Fitting an antibody to a sterol carrier protein

A surface that mixes lysines, acidic side chains and exposed hydrophobic groups poses an awkward chemical problem. A binder has to displace water from charges of both signs, compensate them for the loss, and still fit the greasy patches in between. The target here, a sterol carrier protein from Bacillales, offers such a surface, and the binder is an antibody Fv. All structures and effects on binding are computed estimates that no experiment has tested.

The target sequence: MTVKETIMTVVDKMNKDPEGIQGMNTVYQFDIYGVGNHQLHLKNDSAEYLEEEASEANCIIQMSEENFVKLLEGNLNPTTAFMTGKLKVKGDLSLAIKLQNLLDRYR

The starting antibody: VH: QVQLVQSGAEVKKPGASVKVSCKASGYTSKINDVNWVRQAPGQGLEWMGEIQWNNGFTYYDEKFQGRVTMTRDTSISTAYMELSRLRSDDTAVYYCARETYKSPNTFAYWGQGTTVTVSS VL: DIQMTQSPSFLSASVGDRVTITCRASQSDDNRLAWYQQKPEKAPKRLIYKLTKLSSGVPSRFSGSGSGTEFTLTISSLQPEDFATYYCQQGGLGTATFGQGTKLEIK

Antibody residues carry H: for the heavy chain or L: for the light, and target residues have no prefix. Numbering is sequential along each chain and follows no antibody scheme.

In the starting model, H:Asp33, H:Glu50 and H:Glu99 all form salt bridges with the target's Lys90, while H:Phe57 rests against Phe82 and Met83. The light chain pairs L:Arg32 with Asp31 and L:Lys50 with Glu53. Each candidate is built on the current lead, the best design so far, beginning with this one.

The first candidate has lysine in place of L:Asn31, and predicted affinity holds steady. The asparagine lies against Asn37 and hydrogen bonds to it, whereas the lysine finds no lasting partner. That contact appears dispensable, but with nothing gained the lead is unchanged.

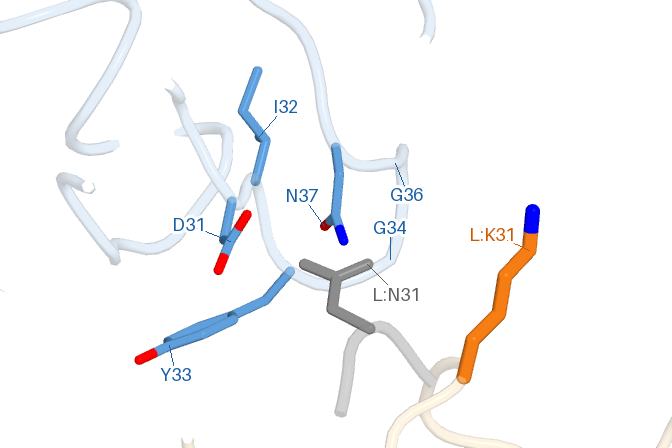
Lysine (orange) in place of L:Asn31 (gray), with target residues including Asp31, Tyr33 and Asn37 in blue. Here and below, any dashes link polar atoms that lie close in one sampled model; the text follows the consensus of the predictions, so the two can differ.

With leucine in place of H:Glu50 and isoleucine in place of L:Asn31, predicted affinity falls. The complex cannot be modeled reliably, so the new contacts are unknown. H:Glu50 bridges both Lys88 and Lys90, which uncharged leucine cannot do. Since L:31 tolerates lysine, the lost acid is the likelier cause, though it is not tested alone.

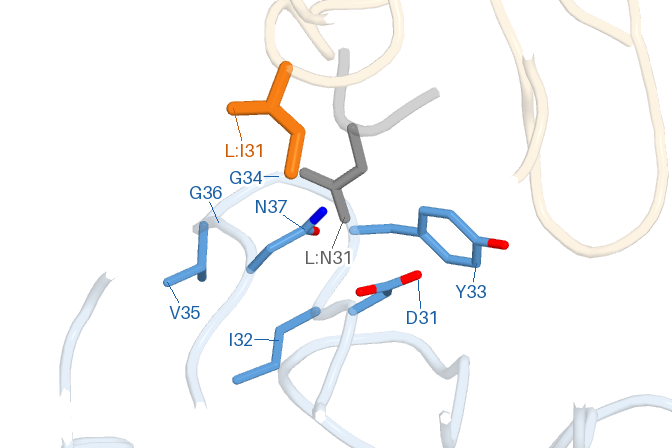
Isoleucine in place of L:Asn31, shown with Asp31, Tyr33 and Asn37.

Next come tyrosine in place of H:Asp33, histidine in place of L:Lys50 and glutamate in place of L:Gly92. Predicted affinity falls sharply, and again the binding geometry is uncertain. The candidate gives up salt-bridge partners for Lys90 and Glu53 and adds an acid where glycine grazes Tyr33. Any of these could contribute.

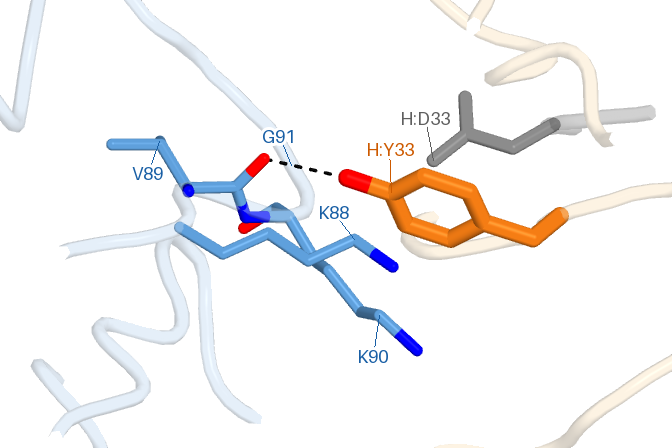
Tyrosine in place of H:Asp33, with the target stretch from Lys88 to Gly91.

Methionine in place of L:Leu93 leaves predicted affinity about level. Both side chains lean on Tyr33, suggesting that either medium-sized hydrophobic group can cover the ring. The lead keeps leucine.

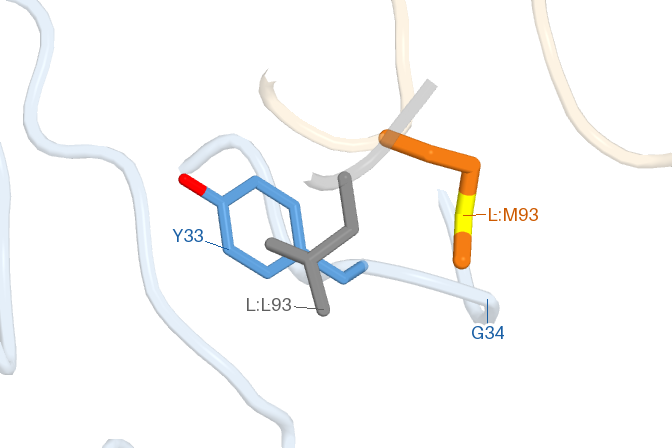
Methionine in place of L:Leu93 near Tyr33 and Gly34, with the old binder overlaid on the new pose.

Aspartate in place of L:Ser28, glutamine in place of L:Asn31 and glutamate in place of L:Gly92 together make predicted affinity fall. A faint contact with Gly34 and the hydrogen bond to Asn37 disappear, and the glutamate only brushes Tyr33. New packing elsewhere against Lys90, Gly91 and Gln62 does not compensate. Two extra negative charges may be unwelcome on the chain that faces Asp31 and Glu53.

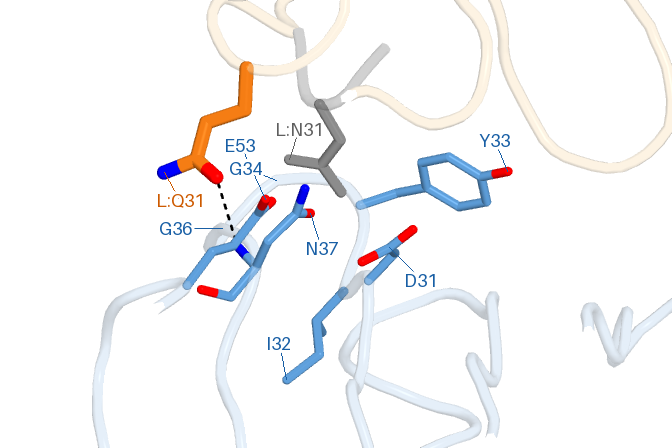
Glutamine in place of L:Asn31, shown with Asp31, Tyr33, Asn37 and Glu53.

With phenylalanine in place of L:Gly94, predicted affinity rises. The glycine only skims Lys88, and the ring does little more, lightly touching Gly85 and Lys88. The clearer gains lie elsewhere: H:Asn55 settles against Phe82, L:Arg32 hydrogen bonds to Tyr33, and L:Leu93 reaches Gln62. Replacing a flexible glycine may steady the third light-chain loop or adjust how the antibody sits. This candidate becomes the current lead.

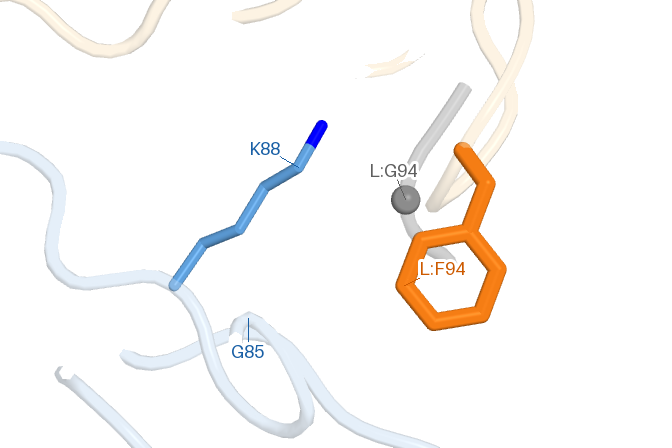
Phenylalanine in place of L:Gly94, beside Gly85 and Lys88.

The next candidate carries histidine in place of H:Phe57, proline in place of L:Gly92 and lysine in place of L:Leu93, and predicted affinity falls steeply. In the lead, L:Leu93 fits against Tyr33, Gln62, Met63 and Lys88. Lysine keeps only the Tyr33 packing and a backbone hydrogen bond to Lys88. H:Phe57 now covers Thr84 and Gly85, but histidine reaches only Gly85. Proline loses the glycine's slight touch on Tyr33, and L:Arg32 also lets go of that residue. Thinner packing across both chains plausibly explains the loss.

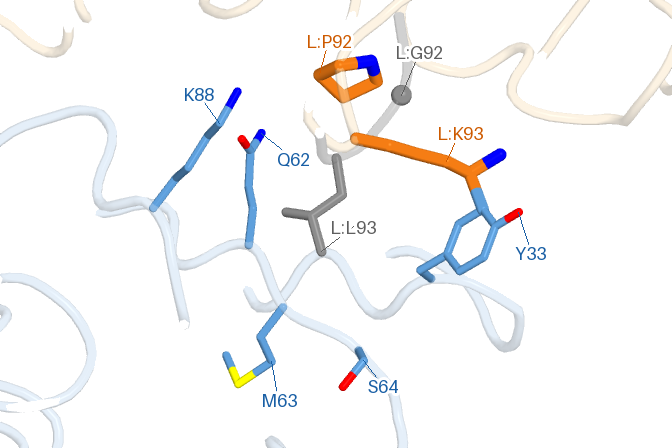
Lysine in place of L:Leu93 and proline in place of L:Gly92, with Tyr33, Gln62, Met63 and Lys88.

Alanine in place of H:Pro104 makes predicted affinity fall. The proline ring sits against both Ile60 and Lys90, while alanine's methyl group reaches only Lys90. The cost may come from uncovering Ile60, from loosening a loop that proline restrains, or from both.

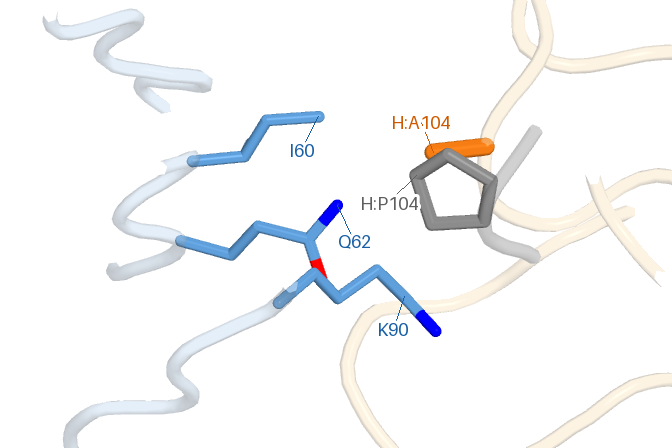
Alanine in place of H:Pro104, near Ile60, Gln62 and Lys90.

With valine in place of H:Ile31 and aspartate in place of H:Gln52, predicted affinity rises. The contacts do not explain why. Neither residue at H:31 holds the target, the glutamine's packing on Lys88 gives way to a marginal touch on Phe82, and L:Leu93 also stops packing against Lys88. Longer-range attraction between the new acid and the target's lysines is one possibility. Both replacements enter the lead.

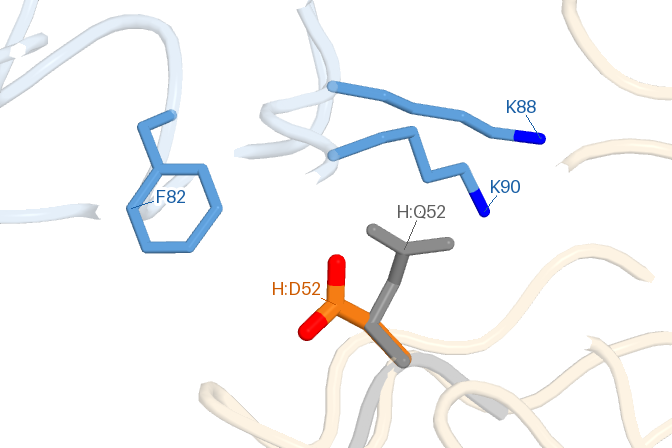
Aspartate in place of H:Gln52, shown with Phe82, Lys88 and Lys90.

Isoleucine goes in place of H:Pro104, and predicted affinity falls. It keeps the contacts with both Ile60 and Lys90, and L:Phe94 even gains packing against Gly85 and Lys88. Taken with the alanine result, this suggests that covering Ile60 is not enough, and that proline's particular shape or backbone restraint matters.

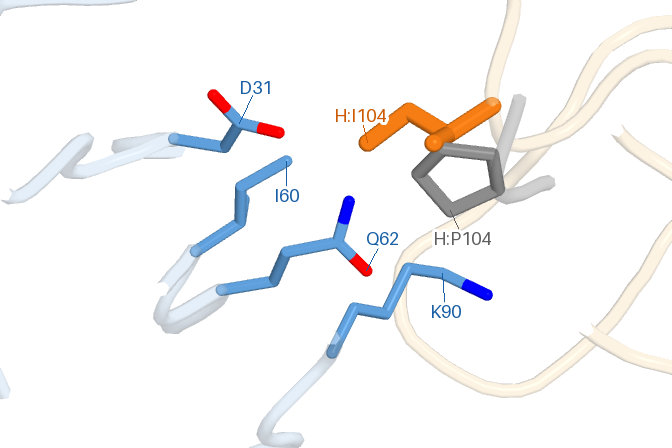
Isoleucine in place of H:Pro104, near Asp31, Ile60, Gln62 and Lys90.

Aspartate in place of L:Ser55 makes no clear difference to predicted affinity. Neither side chain has a stable contact with the target, and the serine stays.

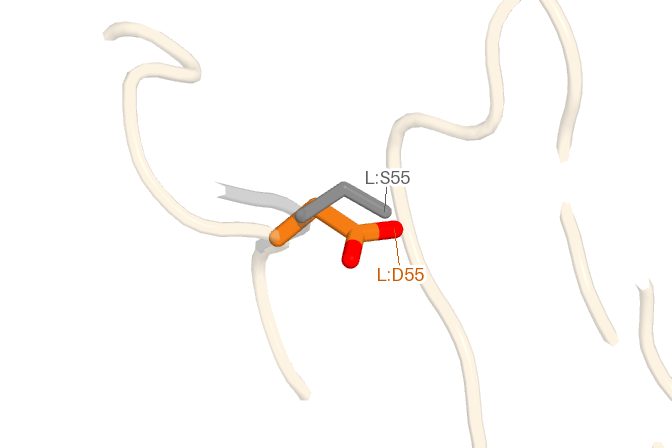
Aspartate in place of L:Ser55, with no target residue close enough to draw.

For tyrosine in place of H:Asn55 with leucine in place of L:Asp29, predicted affinity falls a long way. The asparagine hydrogen bonds to the Phe82 backbone and nestles against Phe82 and Met83. Tyrosine touches Phe82 and the target's Leu93 but loses that bond. Its neighbors rearrange too: H:Asn54 leaves Leu93, and H:Phe57 moves from Thr84 and Gly85 to Phe82 and Met83. At L:29, only a glancing contact with Tyr33 goes. The disturbed heavy-chain loop looks the likelier cause, but the two replacements are not separated.

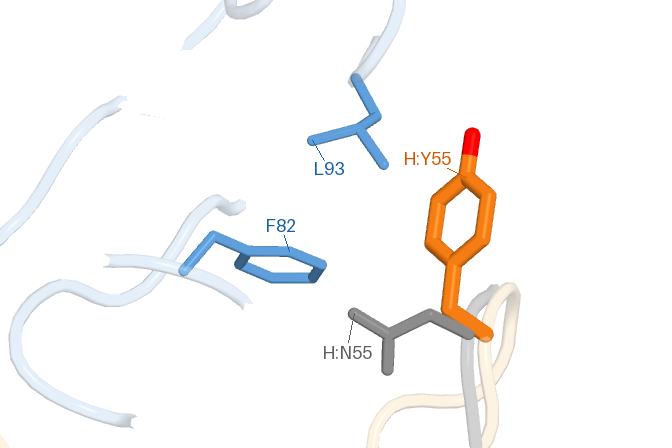
Tyrosine in place of H:Asn55 near the target's Phe82 and Leu93, with the old binder overlaid on the new pose.

Another candidate combines tryptophan in place of H:Tyr101, lysine in place of L:Arg32 and arginine in place of L:Lys53. Predicted affinity rises. Tyrosine covers Gly91, and the larger indole extends to Asp92 as well. L:Lys32 keeps the salt bridge to Asp31 and packs against it, while giving up arginine's contacts with Tyr33 and Asn37. L:53 has no steady partner in either form. Broader aromatic coverage may help, as may a snugger charge pair, though neither is isolated. All three replacements are carried forward.

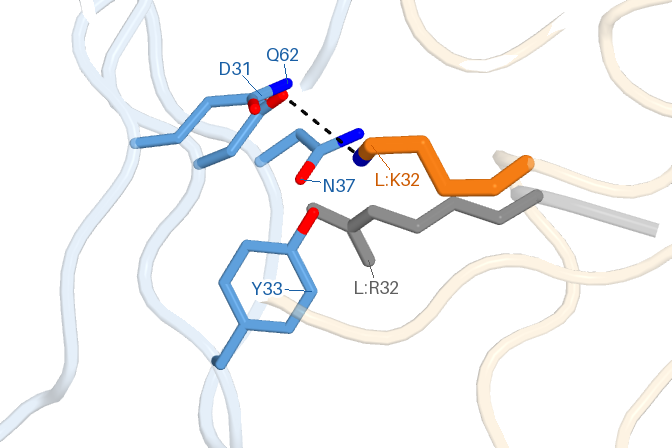
Lysine in place of L:Arg32, shown with Asp31, Tyr33, Asn37 and Gln62.

With leucine in place of both H:Asn105 and L:Gly91, predicted affinity falls sharply. The asparagine's hydrogen bond to Gln62 is lost, leaving a nonpolar side chain in weak contact with polar Asp31 and Gln62. L:Leu91 adds bulk yet only grazes Tyr33, as glycine does, and H:Trp101 slips off Asp92. The missing bond and crowding between the loops are both plausible causes.

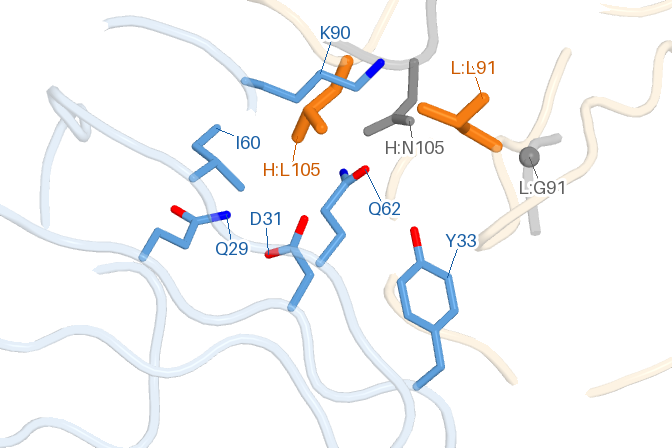
Leucine in place of H:Asn105 and L:Gly91, with Asp31, Tyr33, Ile60 and Gln62.

Tryptophan in place of H:Tyr59 leaves predicted affinity essentially unchanged. Either ring hydrogen bonds to the Gly85 backbone and lies against Gly85 and Lys88, so the two seem to do the same job. L:Lys32 picks up packing with Tyr33 to no evident benefit, and the lead retains tyrosine.

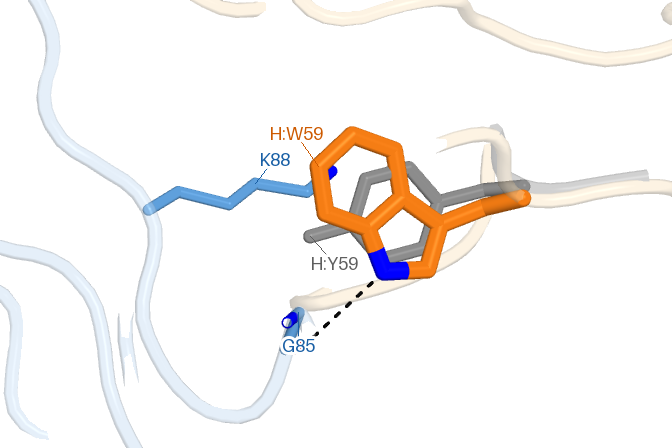
Tryptophan in place of H:Tyr59, beside Gly85 and Lys88.

Isoleucine in place of H:Thr28, serine in place of H:Asp33 and isoleucine in place of H:Asp52 bring a large fall in predicted affinity. H:28 has no lasting contact either way, but the other replacements remove two acids. Serine cannot keep the salt bridge to Lys90, and H:Ile52 offers that lysine only packing. The antibody shifts, costing H:Asn55 its bond to Phe82 and contact with Met83, and H:Asn54 its contact with Leu93. Poorer charge matching around Lys90 is a reasonable explanation.

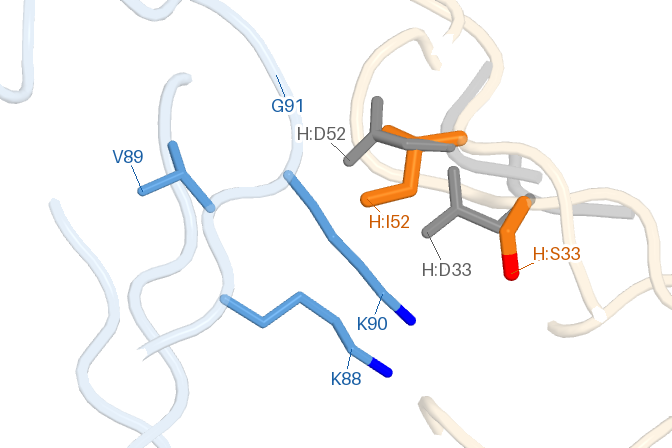
Isoleucine in place of H:Asp52 and serine in place of H:Asp33 near Lys88 and Lys90, with the old binder overlaid on the new pose.

The best design overall is therefore the lead carrying H:Val31, H:Asp52, H:Trp101, L:Lys32, L:Arg53 and L:Phe94. Its predicted affinity is far above that of the starting antibody, and its interface is modeled with confidence.

The final sequence: VH: QVQLVQSGAEVKKPGASVKVSCKASGYTSKVNDVNWVRQAPGQGLEWMGEIDWNNGFTYYDEKFQGRVTMTRDTSISTAYMELSRLRSDDTAVYYCARETWKSPNTFAYWGQGTTVTVSS VL: DIQMTQSPSFLSASVGDRVTITCRASQSDDNKLAWYQQKPEKAPKRLIYKLTRLSSGVPSRFSGSGSGTEFTLTISSLQPEDFATYYCQQGGLFTATFGQGTKLEIK

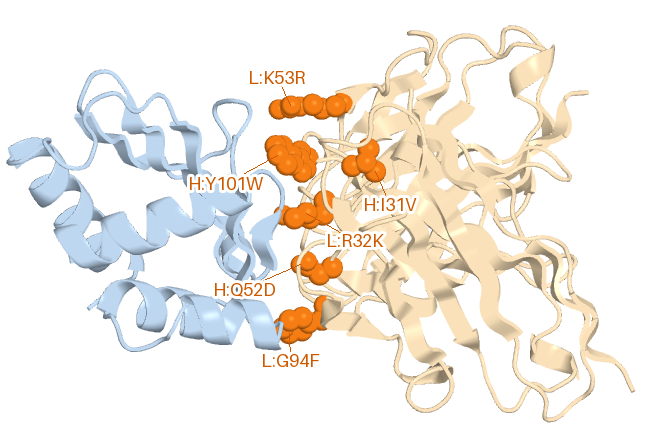
The whole final complex, with the target in pale blue, the antibody in pale orange and side chains that differ from the start as orange spheres.

Against this target, the predictions favor matching charge on both sides of the site. Acids at H:33, H:50 and H:99 meet Lys90, with H:50 also serving Lys88, while basic residues at L:32 and L:50 meet Asp31 and Glu53. They also favor asparagines at H:55 and H:105 for hydrogen bonds to the Phe82 backbone and Gln62, though the evidence on both charges and asparagines comes from combined replacements.

For packing, the models prefer proline at H:104, phenylalanine over glycine at L:94, a hydrophobic side chain at L:93 and aromatic rings at H:57, H:59 and H:101. Tyrosine and tryptophan serve about equally at H:59, and L:31 and L:55 show some freedom. The predictions argue against removing acids around Lys90, trading the hydrogen-bonding heavy-chain asparagines for bulkier groups, or replacing H:Pro104. Glycines at L:91 and L:92 also look safer left alone, since every candidate that alters one, always alongside other changes, loses predicted affinity.